The starting design is a 66-residue, three-helix minibinder modelled against an alpha/beta hydrolase family protein from Eubacteriales. All structures and binding outcomes here are computer predictions, with nothing measured.

Target: MIFHTFGNKENKAVVLIHGMLTPWQIWNYASKRFSKDYYVIVPELDAHTEVTPTVFHSIEEETAKIHDYIMEELNGEVFLLAGLSMGGRIAATLAKSEDLSIENLVLDGAPLAKVNVVLKAIMKSNYKTIIMKSKMHDAKILEQAKKDFLPENMIPYYIKIAENMIMVSVNNIIDSVFSRFDYPKYKSGMKILFMHGTKGNESLSAKCAVRMKGINPQTEIRSFEGLAHAELACFKPEQWYEEVRSFISA

Starting design: MSDEFFTLEEQLKLLEDAFDELKAKGDFDDDTDDDLDMVKFMLKEVRKSIKSGDDSTLDAFLLRFI

Co-folded model of the target and the binder:
């Protein structure tokens, strides 16, 4: 796992975690803005690499690698831990750790629910097909990704990670991301923000937000009417930053 | 096997069978409720793709899902 860093090491740490098929560079705007006052760390997750192909084994393995980095390089201390989608599931899992001090947890569209084995099989089939099309530079799939997934300036990065993605990682991602999530009682002193859109299947993220607040009453929920899953972070990074900035300052 | 690929028609049959099985449970916990919602979303997109002869609607849904 590669850790991209920005800003002064003496400042409080901000850790930003990307989602499935998402390049770490989606955090470029937030990293630039936060690095003025914070030490920013952006993990380049396994299977999502630009240079050396790696295998994603599980959410737990990615979580362990980030945990060890925080212990070794950050003295176990994080001011802001934020994750988008799959990255939100990793962040929520990291925050269970008793030996980490996390002041602010931010989850954006985090998939904190299990999915049926038949649905997982169908998802694996379809995502491997999307990745095969992307490896071939299929014009139709790349135009669809630009429209519905990532802004145009991120598409070259998406192509690199798709070219390097080993298909066993797709199976491992779907199995691990959509496994059962046991909602913990987090430390009451940790601030929690759960952000989600409202379009289509983002209603699952809305259910997860309500479940999080039910167990952790300190949870703030922010709903973005008319936005799809990950649309705020990927297409509206200035607004994403301002939302999170306002939360950590309150 | 985890390497298996499904046609749209195979996906439709699998999703319709899963829907019937989940509905037949008669006792809905959070996991069953979430599975029903996911099956409904995927059925809609798979049916749309079969009707149009084009998988771009399903690809769009999956790209927005992750």

The binder's N-terminal loop and helix 1 lie along the target helix bearing I122 and S125. Aspartates in helix 2 face the target's K207 and R211, helix 3 meets its I130, K133 and D148, and the C-terminal tail reaches its F178 and H229. Every edit is to the binder, and each mutant is compared with the baseline, the best design so far.

## Mutant 1

Q: What does M38L, in helix 2, do to predicted binding?

A: It improves it. M38 only grazes the target's L119, M123 and L204, whereas leucine settles against V115 and L119. A branched, less flexible side chain probably fits this hydrophobic patch more snugly. The binder's L14 also gains contact with the target's V118. M38L enters the baseline.

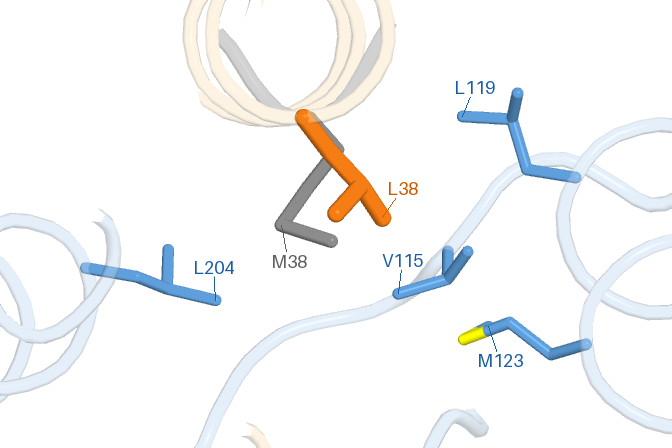
M38L near the target's V115, L119, M123 and L204, with the old side chain gray, the new one orange and target residues blue. Throughout, dashed lines are the polar contacts of just the one model drawn; the text follows the consensus of the predictions, so the two can differ.

## Mutant 2

Q: How do F41I, M42V, L62V and F65Y fare together?

A: The mutant ranks lower. In helix 2, I41 loosens the hold on the target's G200 and N201, and V42 trades I122 and M123 for L119. V62 keeps its partners in the target, while the tail's Y65 shifts a backbone hydrogen bond from H229 to N201. Smaller side chains may leave gaps, but no single edit can be blamed.

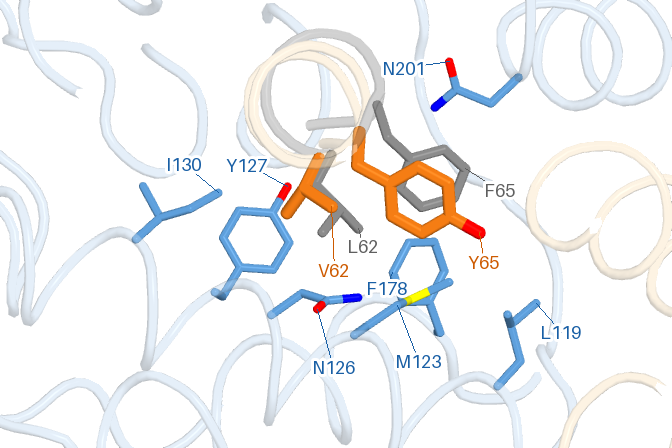
F65Y and L62V with the target's M123, Y127, F178 and N201.

## Mutant 3

Q: What follows from combining F6Q, L15V, L63F and F65M?

A: Predicted binding is sharply reduced. Q6 loses the target's A121 and I122, and M65 gives up M123, F178 and H229. V15 still meets the target's I122, and F63 adds I141 and D148. Losing the aromatic rings at binder positions 6 and 65 plausibly outweighs that gain.

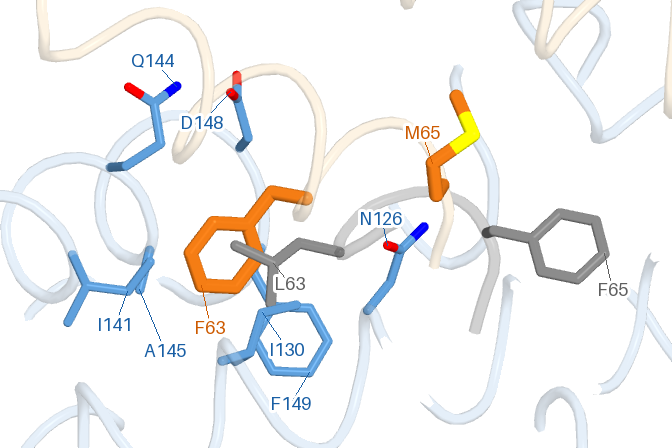
L63F and F65M with the target's I130, Q144, A145 and F149.

## Mutant 4

Q: How does the calculation treat D33L, in helix 2?

A: It strongly disfavors it, and the mutant cannot be placed reliably on the target. D33 only brushes the target's K207 in the baseline, so its contacts do not explain so large a drop. Removing negative charge beside a basic patch may contribute.

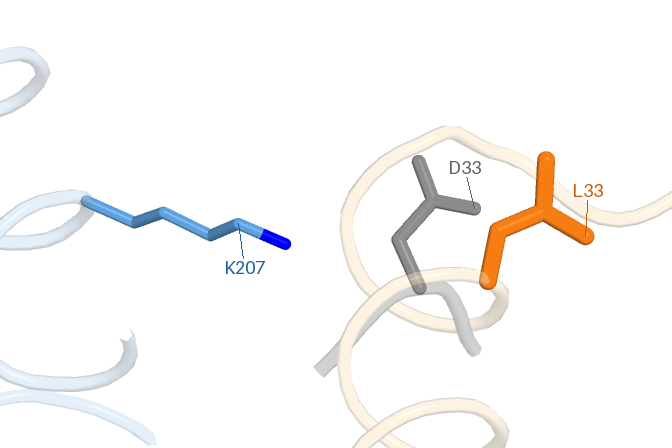
D33L beside the target's K207.

## Mutant 5

Q: Where does a mutant with Q11G, L15V, S56T and F61E rank?

A: Far lower. G11 loses the hydrogen bond to the target's N126 and most of its contact with I122; glycine also tends to destabilize helices. In helix 3, E61 leaves the target's N201. V15 keeps the target's I122 and T56 draws closer to K140 and Q144, apparently without making up the losses.

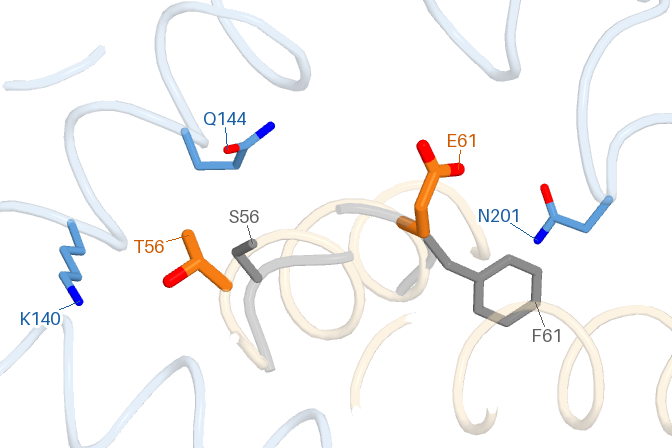
S56T and F61E with the target's K140, Q144 and N201.

## Mutant 6

Q: What is the effect of M42Y, in helix 2?

A: It is predicted to diminish binding. Tyrosine keeps methionine's contacts with the target's I122 and M123, adds L119 and hydrogen-bonds to N126. However, the binder's D35 and V39 come away from the target's L119, and its L14 from V118. The rigid ring may gain contacts at its neighbors' expense.

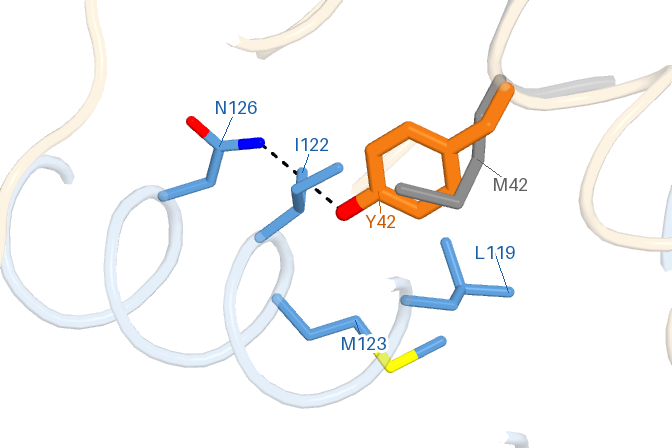
M42Y with the target's L119, I122, M123 and N126.

## Mutant 7

Q: What happens with M1V, L14I, M42W and R64N together?

A: The mutant ranks much lower. At the end of helix 3, N64 cannot keep arginine's salt bridge to the target's D148. V1 loses the target's A121 and I14 loses V118, while W42 touches the same residues as methionine. The lost charge pair is one likely contributor.

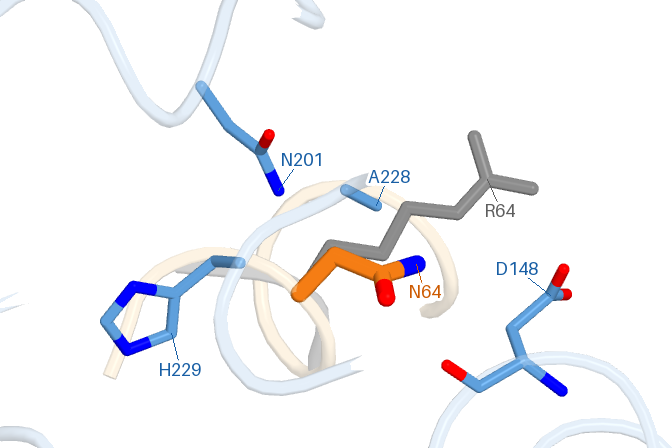
R64N with the target's D148, N201, A228 and H229.

## Mutant 8

Q: How does L15F, in helix 1, compare with the baseline?

A: Predicted binding is reduced. Leucine rests on the target's I122, and phenylalanine reaches L119 as well, but the binder's M42 loses I122. The larger side chain may crowd a hydrophobic cluster that is already filled.

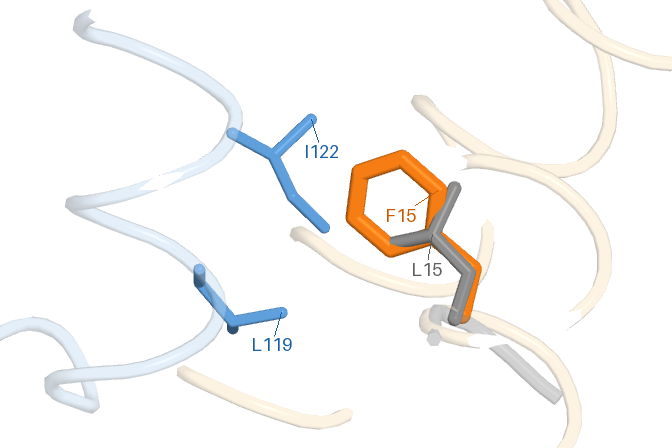
L15F with the target's L119 and I122.

## Mutant 9

Q: What does the calculation make of D37Y, in helix 2?

A: It disfavors the edit. Tyrosine gives up the salt bridge to the target's K207, instead touching N201 and hydrogen-bonding to S203 and the G200 backbone. The binder's F6, L14 and L38 also lose hydrophobic contacts. Neutral hydrogen bonds seem a poor exchange for the charge pair here.

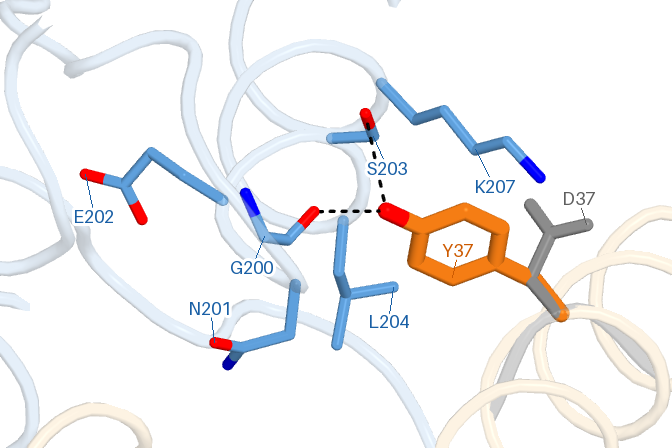
D37Y with the target's G200, N201, S203 and K207.

## Mutant 10

Q: How does Q11Y, in helix 1, fare?

A: It ranks lower. Both residues touch the target's I122, but glutamine's hydrogen bond to the N126 side chain gives way to bonds with S125 and the N126 backbone. Farther off, the binder's D55 loses its salt bridge to the target's K133. Glutamine's amide may simply be the better match for asparagine.

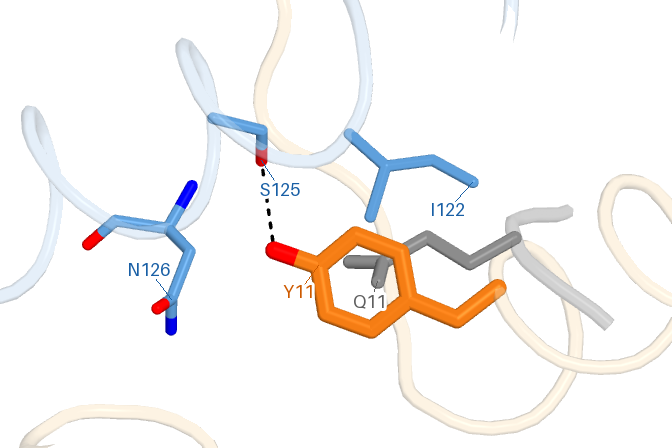
Q11Y with the target's I122, S125 and N126.

## Mutant 11

Q: What comes of E4H, in the N-terminal loop?

A: Predicted binding is essentially unchanged. Glutamate only skims the target's S125 and K128, and histidine skims S125, so there is probably little to lose at this position. The baseline keeps E4.

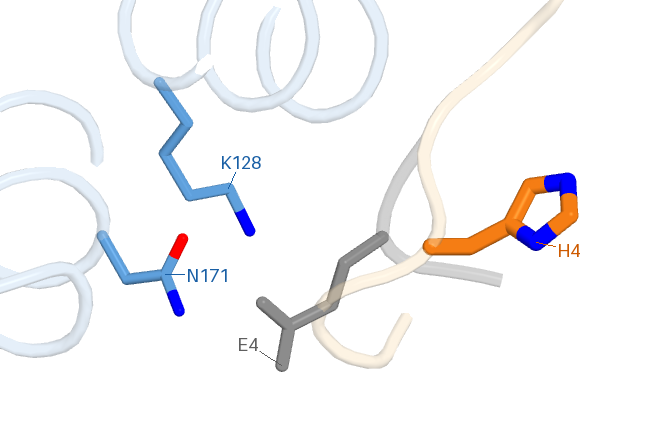
E4H with the target's K128 and N171.

## Mutant 12

Q: What do A18Q, D35N, F41Q and L62F do as a set?

A: They are predicted to boost binding. In helix 1, Q18 reaches the target where alanine does not, hydrogen-bonding to N116 and touching V118. In helix 2, N35 keeps the bond to the target's N116 backbone and adds one to the K114 backbone. Q41 replaces a ring's contact with hydrogen bonds to the target's S203 and N201 backbone. In helix 3, F62 exchanges the target's I130 for M123.

Amides both donate and accept hydrogen bonds, which may suit these polar edges, though the credit cannot be divided. All four edits join M38L in the baseline.

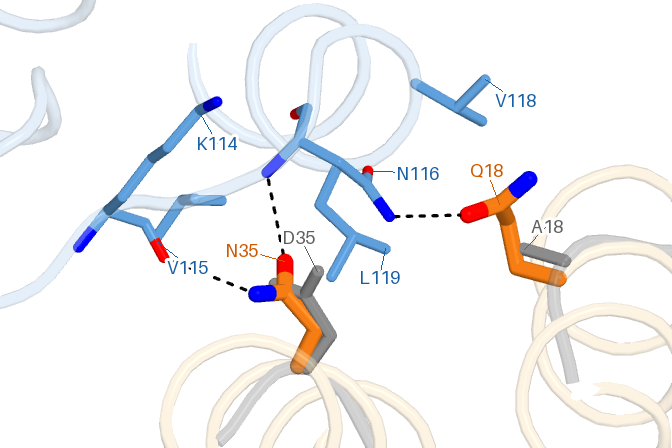
D35N and A18Q with the target's K114, V115, N116, V118 and L119.

## Mutant 13

Q: How is a mutant carrying Q11I, D34L, F61I and R64L ranked?

A: Far below the baseline. I11 loses the hydrogen bond to the target's N126, L34 the salt bridges to K207 and R211, and L64 the salt bridge to D148. I61 drifts from the target's N201. Aliphatic side chains cannot replace these polar interactions, which likely explains much of the drop.

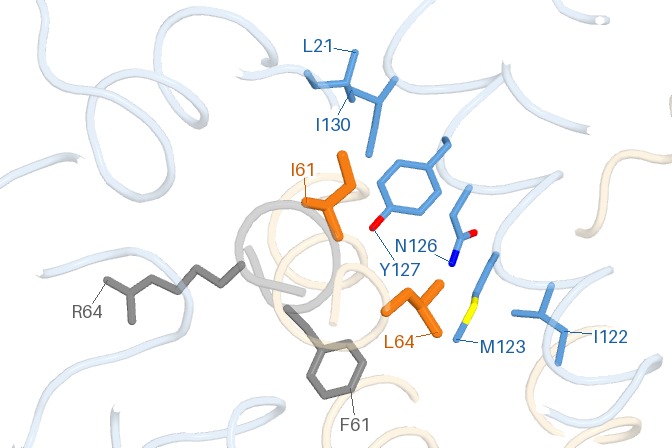
R64L and F61I, with the old binder laid onto the new pose, near the target's M123, N126 and Y127.

## Mutant 14

Q: What does I66A, at the C-terminus, do?

A: It leaves predicted binding about level. Isoleucine nestles among the target's M20, P111, Y127, V177 and F178. Alanine touches the target's F149 instead, and its backbone hydrogen-bonds to Y127 and H229. The tail may be adaptable enough to compensate. I66 stays.

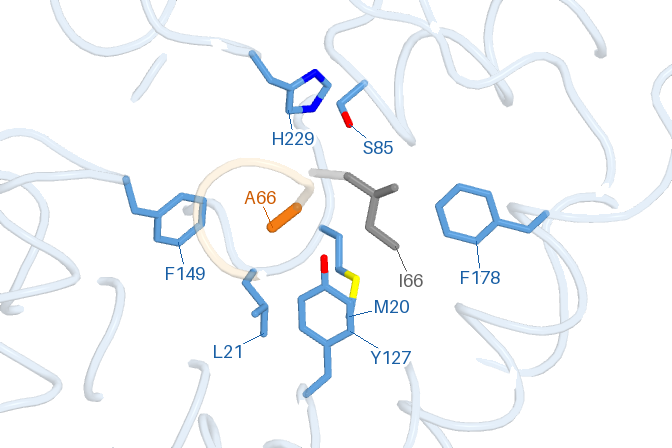
I66A with the target's M20, S85, Y127, F149, F178 and H229.

## Mutant 15

Q: How does F6L, in the N-terminal loop, rank?

A: About the same. Leucine loses the target's A121 but retains I122, S125 and the backbone hydrogen bond to S125. A sizeable hydrophobic side chain appears sufficient, without an aromatic ring. The baseline keeps F6.

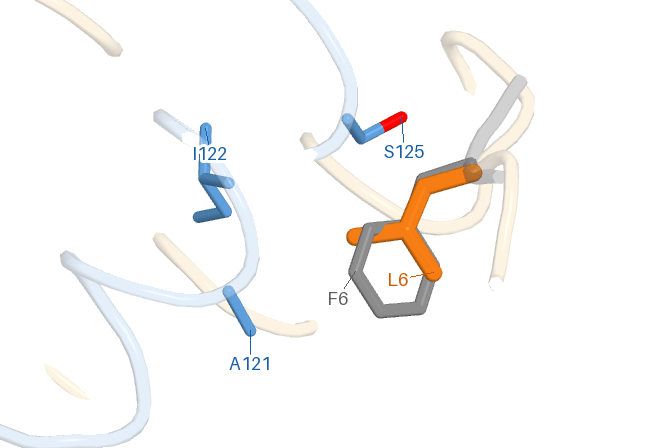
F6L with the target's A121, I122 and S125.

## Mutant 16

Q: What is the result of R64K, in helix 3?

A: The calculation shows no real preference. Lysine preserves the salt bridge to the target's D148, although the backbone hydrogen bond to N201 goes. Both mutants with a neutral residue here rank far lower, suggesting that the charge matters, though they carry other edits too. R64 is retained.

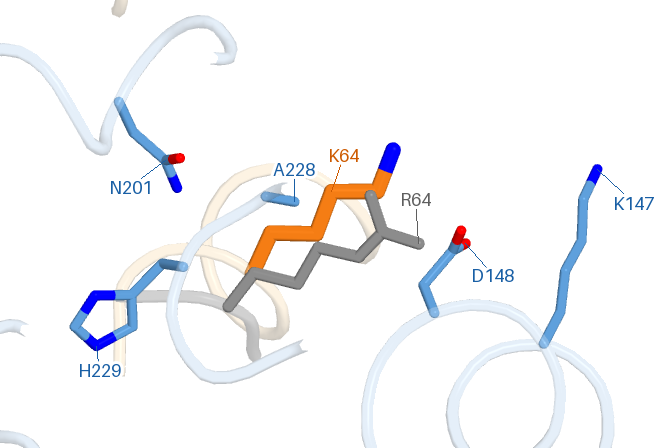
R64K with the target's K147, D148, N201 and H229.

## Mutant 17

Q: What do Q18E, L38M, V39A and A60P do together?

A: Predicted binding falls steeply. The binder shifts position, and none of the new residues holds a stable contact. E18 loses the target's N116 and V118, A39 loses L119, and P60 loses Q144 and D148. Proline may distort helix 3, but its share is not isolated.

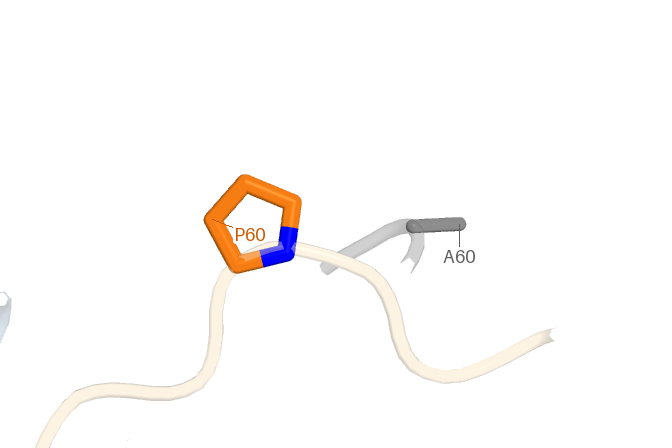
A60P, with the old binder laid onto the new pose and no target residue close enough to draw.

## What the predictions favor

The best design is mutant 12, carrying A18Q, D35N, L38M's reverse (M38L), F41Q and L62F. It ranks far above the start, and its interface is modelled with confidence.

Final design: MSDEFFTLEEQLKLLEDQFDELKAKGDFDDDTDDNLDLVKQMLKEVRKSIKSGDDSTLDAFFLRFI

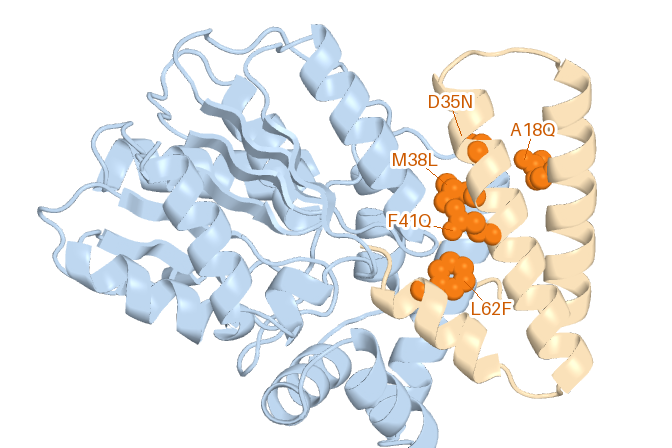
The final complex, with the target pale blue, the binder pale orange and side chains that differ from the start as orange spheres.

Against the target's hydrophobic stretch from V115 to M123, the predictions favor moderately sized side chains: leucine at binder positions 15 and 38, and methionine at 42. Position 6 accepts phenylalanine or leucine. The best design also has phenylalanine at 61, 62 and 65, though these are only ever changed alongside other edits.

Around that core, the predictions favor matched charges and amides. Binder aspartates at 33, 34 and 37 face the target's basic K207 and R211 patch, and arginine or lysine at 64 pairs with its D148. Glutamine at 11 suits the target's N126, while amides at 18, 35 and 41, favored as a group with F62, bond near its N116 and N201. Positions 4 and 66 tolerate the edits tried.

The changes to avoid are hydrophobic replacements for those charged residues and aromatic rings at 11, 15 or 42, even when the new side chain touches more of the target.